The target is a HicB-like antitoxin of toxin-antitoxin system domain-containing protein from Alphaproteobacteria.

Target sequence: MDKETRRYVAVIMKEPDAPYLATVPDLGAMFTLGDTAEEAKANLPDAIETYLDGMGTDGRSLPEPRSRKAVLAHIEEPVVEDYVIEIDVAPETEPSLTNRNSFRR

Starting minibinder sequence: SELEEELKKRIKELIAELKRFIEKYPGYVNGDELQAFIRQFEDIDEYTDEEELIRILKTLEMIIRFLRRALPQ

Computed backbone of the complex, before any changes:
Amino acid sequence: MDKETRRYVAVIMKEPDAPYLATVPDLGAMFTLGDTAEEAKANLPDAIETYLDGMGTDGRSLPEPRSRKAVLAHIEEPVVEDYVIEIDVAPETEPSLTNRNSFRR
Amino acid sequence: SELEEELKKRIKELIAELKRFIEKYPGYVNGDELQAFIRQFEDIDEYTDEEELIRILKTLEMIIRFLRRALPQ
């Protein structure tokens, strides 16, 4: 019962003549690319887990999530999709992607 | 052509900038993935398709714009 779950906004962006870019703005500068939105979205979970592993190795703590409105307000690129990812924060373990909310659509 | 050479020059400049981001911010970027992406362009001087060069340039510009916004200044 004492687990905490933090909810972060993931976004998928597209500019003319460039591939789709998927990222979680609150998780630093990690991102992945795709030729379609679905591909970029499908690649994002592995990139998130790799980033979280590196963050734990570096001793950095998981940042505080911003609201959807705050996250989207600073994105200048066209956003084609935004959605929520959940990361479990437990006292004795490092943060990890929550399987139950990987893809809800 | 002049356009091809200008595109390649600009691409090399953006790659150098991307490498500097990876070096300055270890652990804040997907460094291994970015290095693998950059490695695709080791032979950029051999490219001849202007449309492909424009796509590469636009992709690099998007990535660098994203990194400048997402990383501490």

All structures and binding effects described here were predicted by computation, and none was measured.

## Design 1: positions 27, 30 and 66

The binder took three substitutions: Gly27 to Glu, Asn30 to Asp and Phe66 to Val. Gly27's backbone had hydrogen-bonded to target Arg60, Asn30 had met target Met30 and the backbone of Phe31, and Phe66 had covered target Met13, Leu21, Thr23, Ala29 and Phe31.

Predicted affinity improved, and this design became the current lead. Glu27 kept the backbone bond, Asp30 moved to target Thr50, and Val66 touched only Leu21. Elsewhere, binder Arg55 reached target Pro19, Arg65 paired with target Glu77, and Leu67 met target Ala29. Shedding the ring may have let the helix settle closer, though no substitution was tested alone.

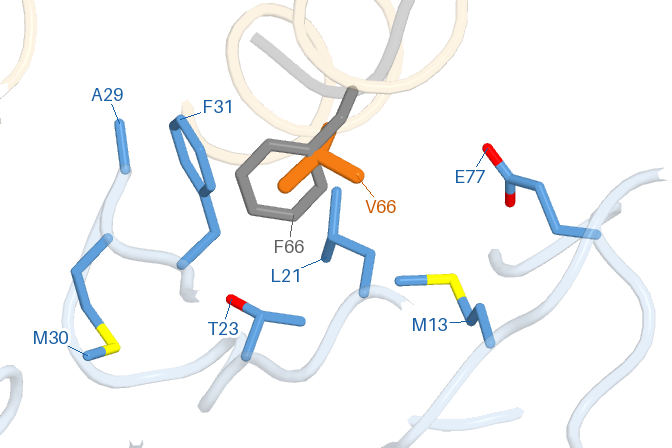
Phe66 to Val near target Leu21, Ala29 and Phe31, with the old side chain gray, the new one orange and target residues blue. These views use one predicted model apiece and draw its polar contacts as dashes; some don't hold up in repeat predictions, and the text doesn't count them.

## Design 2: positions 28, 65 and 70

Binder Tyr28 went to Thr, Arg65 to Phe and Ala70 to Glu. Tyr28 had grazed target Ala29 and Tyr51, Arg65 had formed salt bridges with target Glu15 and Glu77, and Ala70 had rested against target Gly28 and Ala29.

Swapped into the current lead, these substitutions severely impaired predicted binding and were dropped. The complex could not be modelled reliably. Losing the salt bridges and forcing a charge into a snug spot were both plausible causes.

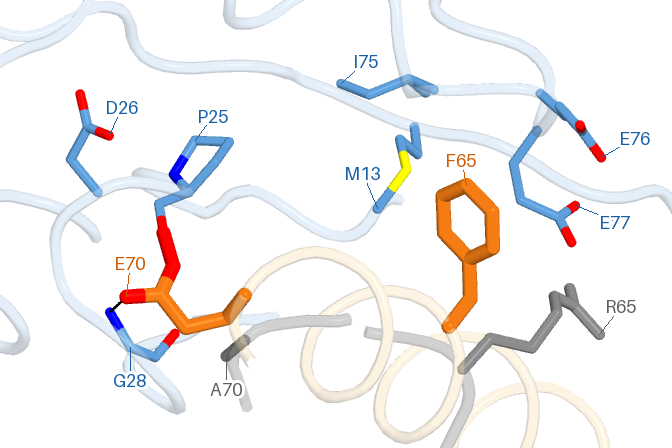
Ala70 to Glu and Arg65 to Phe near target Gly28, Ile75 and Glu77.

## Design 3: positions 24 and 67

Binder Lys24, which had no lasting target contact, became Glu, and Leu67, which lay against target Ala29 and Phe31, became Phe.

The binder was now predicted to bind more readily, and both substitutions were kept. Glu24 stayed off the interface, while Phe67 held the same partners as leucine. Binder Thr59, Met62 and Val66 gained target Leu33, Met13 and Ala29, respectively. The larger ring probably filled this nonpolar patch better, though a contribution from the charge reversal could not be excluded.

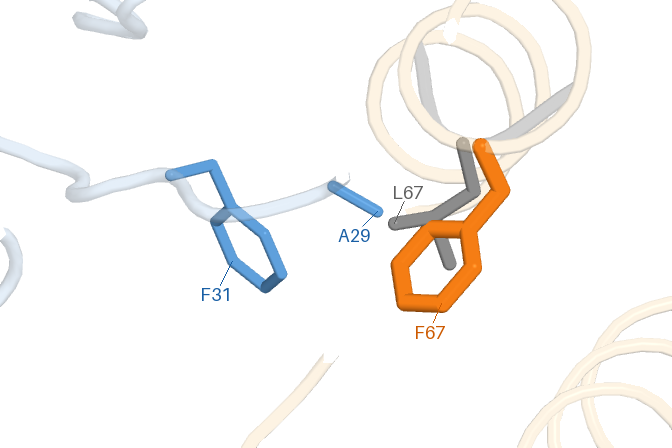
Leu67 to Phe beside target Ala29 and Phe31.

## Design 4: positions 27, 63 and 67

This design changed binder Glu27 to Met, Ile63 to Leu and Phe67 to Arg. Glu27 had held target Arg60, while the other two shared target Phe31, with Phe67 also touching Ala29.

Predicted affinity fell sharply, so the current lead stood. Met27 lost Arg60, Leu63 kept Phe31, and Arg67 retained only Ala29. Replacing a ring with a charge on a nonpolar surface was a likely cost, as was releasing Arg60.

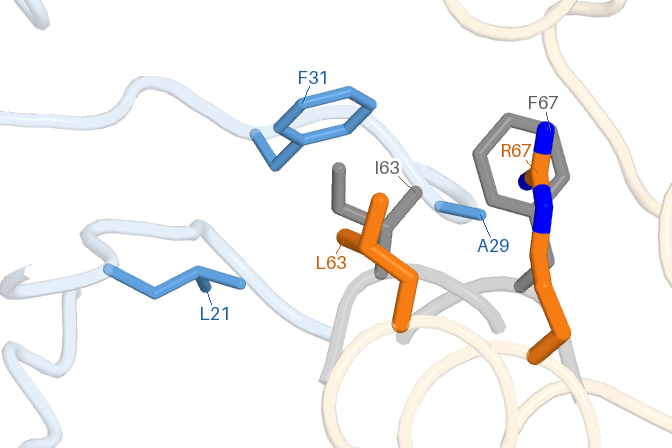
Phe67 to Arg and Ile63 to Leu near target Leu21, Ala29 and Phe31.

## Design 5: position 58

Binder Lys58, which touched target Asp17 and Ala18, was changed to Arg.

The substitution left predicted binding essentially unaltered and was not adopted. Arg58 touched Asp17 but not Ala18. Either positive side chain apparently suited this acidic neighbor.

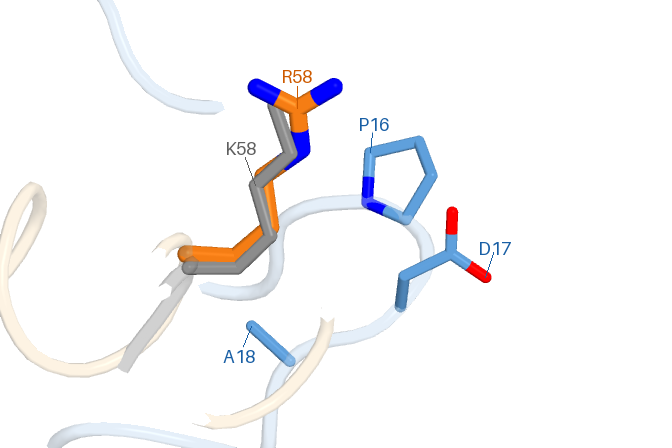
Lys58 to Arg beside target Asp17 and Ala18.

## Design 6: positions 55, 63 and 70

Binder Arg55 became Ile, Ile63 became Met and Ala70 became Tyr. Arg55 had touched target Pro19 and formed a salt bridge with Asp35, Ile63 had contacted target Phe31, and Ala70 had sat against target Gly28 and Ala29.

The binder was now expected to bind far less readily, and the design was discarded. No dependable bound arrangement emerged. Tyrosine may have been too bulky for alanine's place, but the other substitutions could also have contributed.

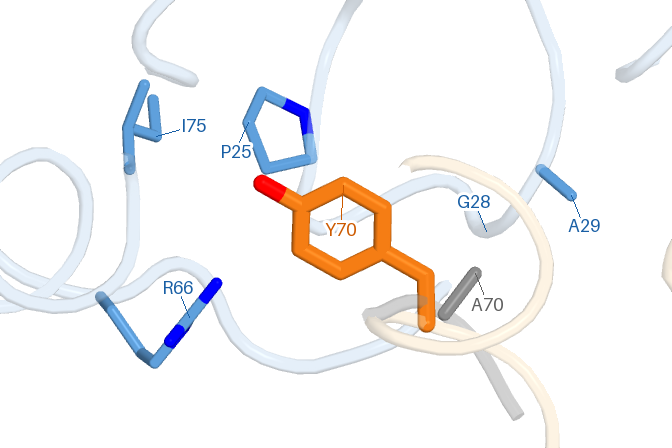
Ala70 to Tyr near target Pro25, Gly28 and Ala29.

## Design 7: positions 34, 55 and 70

The binder substitutions were Leu34 to Phe, Arg55 to Lys and Ala70 to Leu. Leu34 had touched target Phe31, Arg55 target Pro19 and Asp35, and Ala70 target Gly28 and Ala29.

Computed affinity worsened greatly, and none was kept. Phe34 added Ala29, Lys55 lost the Asp35 salt bridge, and Leu70 shifted to target Pro25. Binder Val66 also traded target Leu21 for Met13, suggesting that the added bulk had displaced the helix.

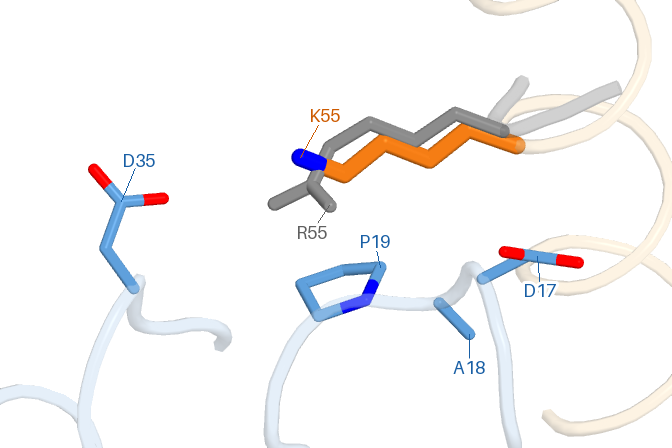
Arg55 to Lys near target Pro19 and Asp35.

## Design 8: positions 27, 59 and 69

Binder Glu27 went to Asp, Thr59 to Val and Arg69 to Ile. Glu27 had held target Arg60, and Thr59 had touched target Pro19 and Leu33. Arg69 had lain along target His74 and Ile75, forming a salt bridge with Glu77.

In the current lead, this combination badly weakened predicted binding and was set aside. Asp27 kept the backbone bond, Val59 lost Leu33, and Ile69 touched target Pro25 and Ile75. Binder Phe67 also left target Phe31. Isoleucine could not replace the salt bridge, which may explain part of the loss.

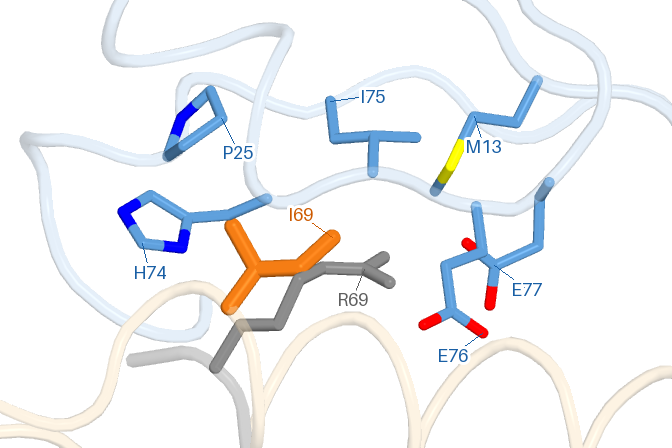
Arg69 to Ile near target Pro25, Ile75 and Glu77.

## Design 9: positions 30 and 58

Binder Asp30, against target Thr50, became Ser, and Lys58, beside target Asp17 and Ala18, became Glu.

The binder was predicted to bind less readily, so the current lead remained. Ser30 only brushed Thr50, and Glu58 brought a negative charge close to Asp17. Repulsion was a reasonable explanation, consistent with the tolerance for both Lys and Arg there, although Ser30 may have shared the blame.

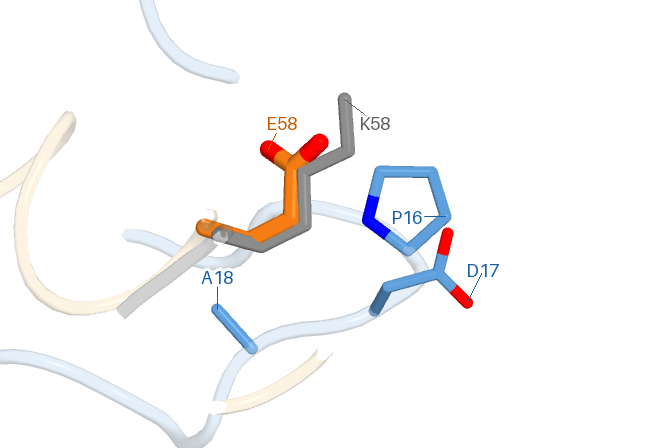
Lys58 to Glu beside target Asp17 and Ala18.

## Design 10: positions 27, 65 and 69

This design changed binder Glu27 to Ala, Arg65 to Lys and Arg69 to Tyr. Glu27 had contacted target Arg60, Arg65 had paired with target Glu15 and Glu77, and Arg69 had met target His74, Ile75 and Glu77.

Predicted affinity dropped steeply, and the design was rejected. Ala27 kept only the backbone bond, Lys65 preserved the salt bridges, and Tyr69 hydrogen-bonded to Glu77 and the backbone of target Glu76. Neutral hydrogen bonds may have been a poor exchange for a charge pair, but the contacts did not explain so large a decline.

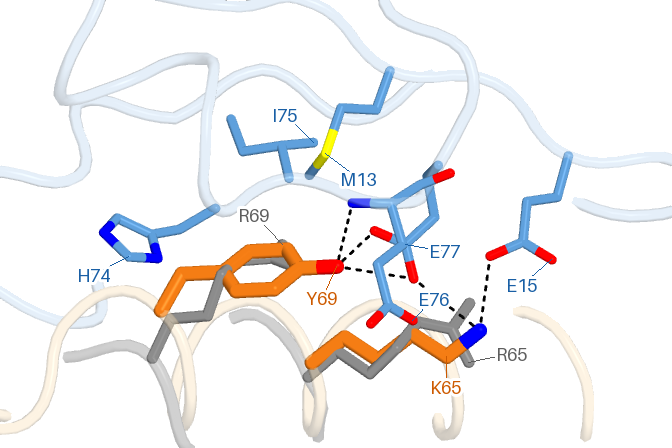
Arg69 to Tyr and Arg65 to Lys near target Glu15, Glu76 and Glu77.

## Design 11: positions 28, 55 and 66

Binder Tyr28 became Met, Arg55 became Tyr and Val66 became Asp. Tyr28 had shared a backbone hydrogen bond with target Ala29, Arg55 had engaged target Pro19 and Asp35, and Val66 had touched target Leu21 and Ala29.

Together, these substitutions strongly impaired modelled binding and were not retained. Met28 kept the backbone bond, Tyr55 lay across target Asp17, Ala18 and Pro19, and Asp66 touched only target Thr23. Placing a carboxylate, which is costly to strip of water, in a nonpolar site was the likeliest problem.

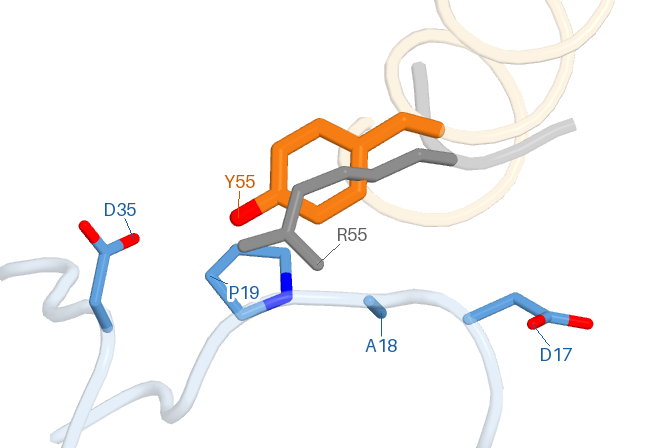
Arg55 to Tyr near target Asp17, Ala18, Pro19 and Asp35.

## Design 12: position 33

Binder Glu33, which made no persistent contact with the target, was changed to Arg.

The binder was now expected to bind more readily, and this became the current lead. Arg33 reached target Ala47, while binder Met62 lost target Met13 and Val66 lost target Ala29. Arginine's long side chain probably extended the interface onto the target's helix, and its charge may have suited this generally acidic protein.

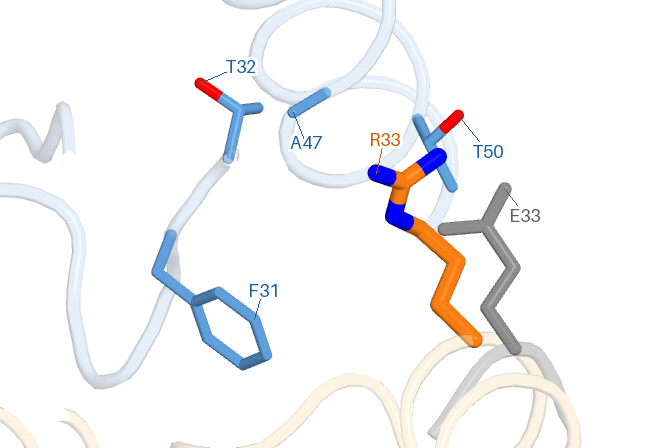
Glu33 to Arg near target Ala47 and Thr50.

## Design 13: positions 28, 55 and 62

Binder Tyr28 went to Glu, Arg55 to Tyr and Met62 to His. Tyr28 had bonded to target Ala29 through the backbone, Arg55 had engaged target Pro19 and Asp35, and Met62 had touched target Glu15, Leu21 and Glu77.

Predicted affinity rose, and all three were carried forward. Glu28 kept the backbone bond, and Tyr55 again covered target Asp17, Ala18 and Pro19. His62 retained methionine's partners and hydrogen-bonded to Glu77, which binder Arg65 released. Histidine plausibly suited this partly polar site, though credit could not be divided. Tyr55's presence here also pointed away from it as the cause of design 11's loss.

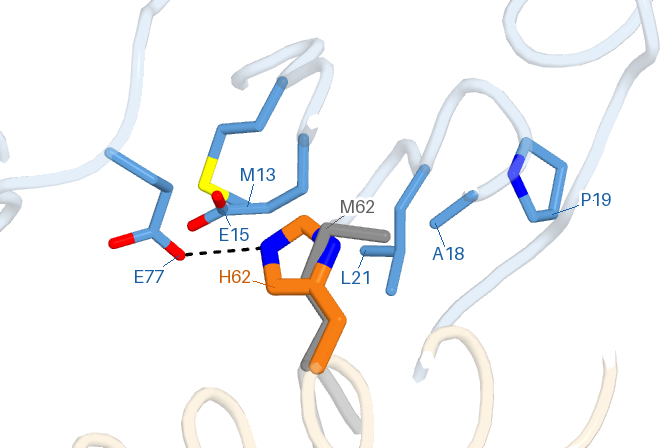
Met62 to His near target Glu15, Leu21 and Glu77.

## Design 14: positions 59, 65 and 67

The binder substitutions were Thr59 to Trp, Arg65 to His and Phe67 to Val. Thr59 had touched target Pro19 and Leu33, Arg65 had paired with target Glu15, and Phe67 had covered target Ala29 and Phe31.

Introduced into the current lead, they greatly reduced predicted binding and were abandoned. The binder's placement was too uncertain to assign contacts. Crowding at 59, a lost charge pair at 65 and a gap at 67 were all possible causes.

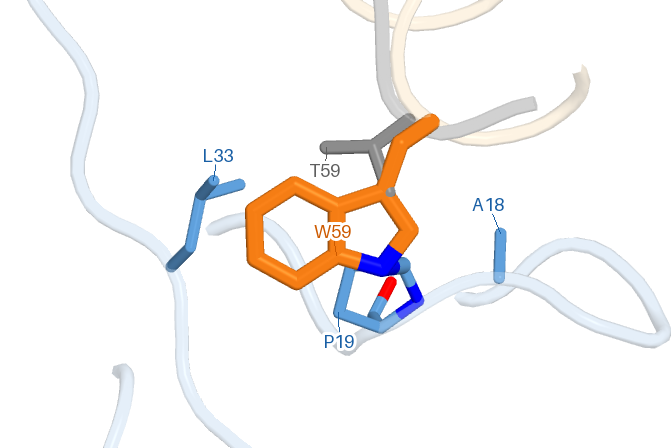
Thr59 to Trp near target Ala18, Pro19 and Leu33.

## Design 15: position 28

Binder Glu28, whose backbone hydrogen-bonded to that of target Ala29, was shortened to Asp.

The binder was predicted to bind about as before, and Glu28 stayed. Asp28 made the same bond, as Tyr and Met had, suggesting that this contact depended little on the side chain.

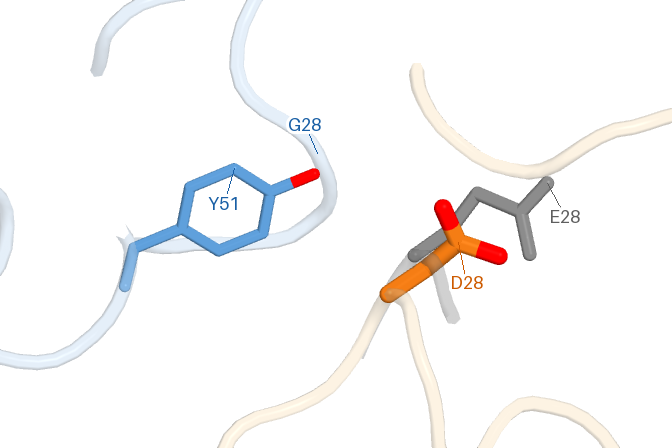
Glu28 to Asp near target Gly28 and Tyr51.

## Design 16: position 59

Binder Thr59, which sat against target Pro19 and Leu33, was changed to Trp on its own.

Computed affinity worsened markedly, so threonine was retained. Trp59 touched the same partners, but binder Arg33 lost a contact with target Thr50, and Lys58 lost target Asp17. The large ring probably wedged the surfaces apart, and could alone have accounted for much of design 14's decline.

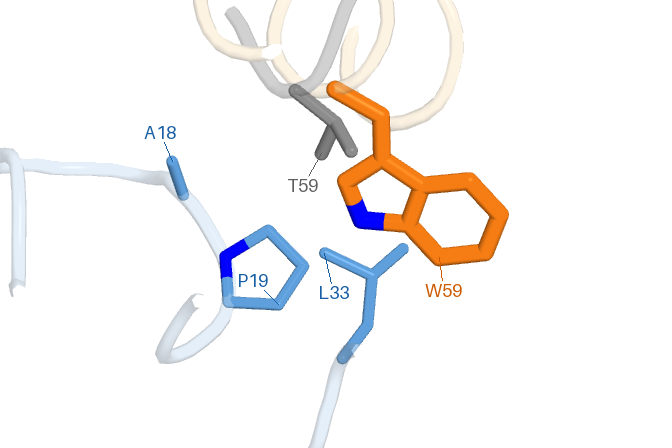
Thr59 to Trp beside target Pro19 and Leu33.

## Design 17: positions 63 and 65

Binder Ile63, against target Phe31, became Ala, and Arg65, paired with target Glu15, became Gln.

This pair heavily impaired predicted binding and was left behind. Ala63 still touched Phe31, but binder Leu34 no longer did, and Gln65 only skimmed target Glu15 and Glu77. Thinner nonpolar packing and the missing salt bridge may both have mattered.

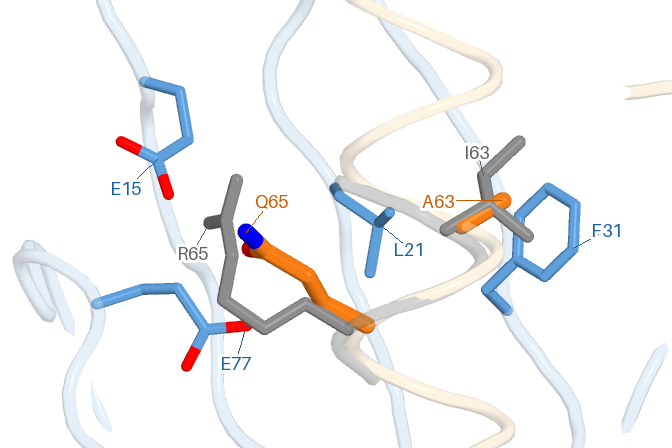
Ile63 to Ala and Arg65 to Gln near target Phe31, Glu15 and Glu77.

## Design 18: positions 29 and 65

Binder Val29, in faint contact with target Ala29, and Arg65, paired with target Glu15, each became Tyr.

The binder was now expected to bind much less readily, and the current lead was unchanged. The prediction gave no trustworthy complex. Tyr65 removed a charge pair, and Tyr29 may have crowded the binder's loop, but their effects could not be separated.

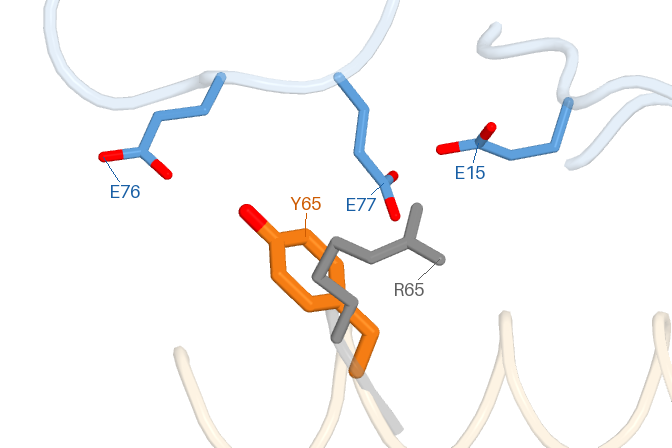
Arg65 to Tyr near target Glu15, Glu76 and Glu77.

## Design 19: position 62

Binder His62, which touched target Glu15 and Leu21 and hydrogen-bonded to Glu77, was changed to Lys.

Predicted affinity declined, and histidine was kept. Lys62 retained Glu15 and Leu21 but lost Glu77, which paired with binder Arg65 again, while binder Arg33 lost target Thr50. Positive charge alone apparently could not replace a ring able both to pack and to hydrogen-bond.

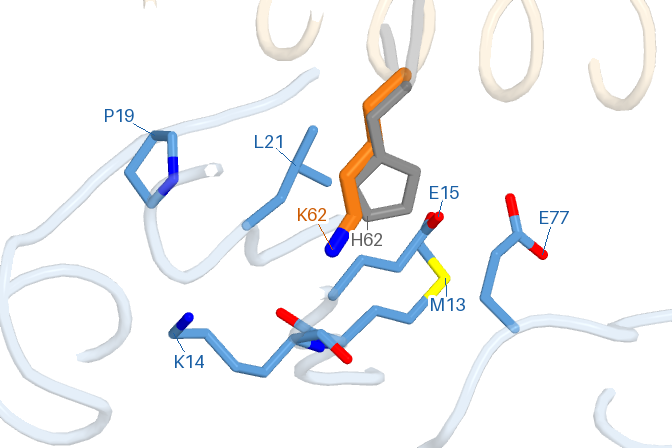
His62 to Lys near target Glu15, Leu21 and Glu77.

## What the target wants from a binder

Design 13 was the best overall, combining the substitutions from designs 1, 3, 12 and 13. Its interface was modelled with confidence, and its predicted binding was far better than that of the starting binder.

Final sequence: SELEEELKKRIKELIAELKRFIEEYPEEVDGDRLQAFIRQFEDIDEYTDEEELIYILKTLEHIIRVFRRALPQ

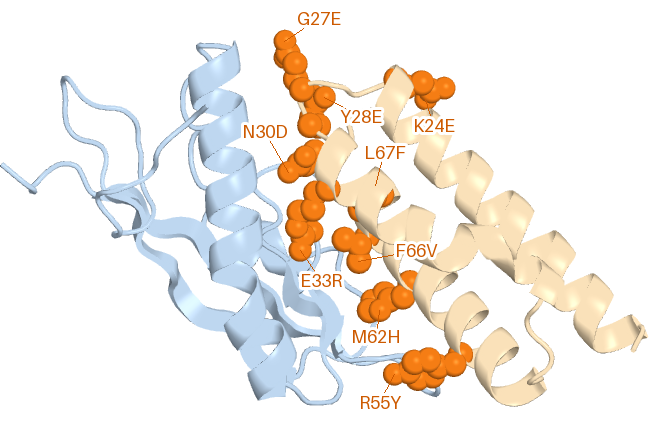
The whole final complex, with the target pale blue, the binder pale orange and the side chains that differ from the start shown as orange spheres.

The predictions favored a closely fitted nonpolar center. Binder Leu34, Phe37, Ile63 and Phe67 surrounded target Phe31, Val66 met target Leu21 and Thr23, and Ala70 and Leu71 lay against target Ala29. Compact side chains suited binder positions 59, 66 and 70.

Around that center, the predictions favored partners for the target's acidic residues: Lys or Arg at binder position 58 beside Asp17, Arg65 for Glu15, and His62 and Arg69 for Glu77. At the edges, binder Arg33 reached target Ala47 and Thr50, and Tyr55 covered the target loop from Asp17 to Pro19. Binder positions 27 and 28 supplied backbone hydrogen bonds to target Arg60 and Ala29, with Glu at 27 and either Glu or Asp at 28.

The clearest things to avoid were Trp at binder position 59 and Lys in place of His62, each tested alone. Evidence from combined substitutions also argued against charge at 66 or 67, an acid at 58, enlarging Ala70, and replacing Ile63, Arg65 or Arg69.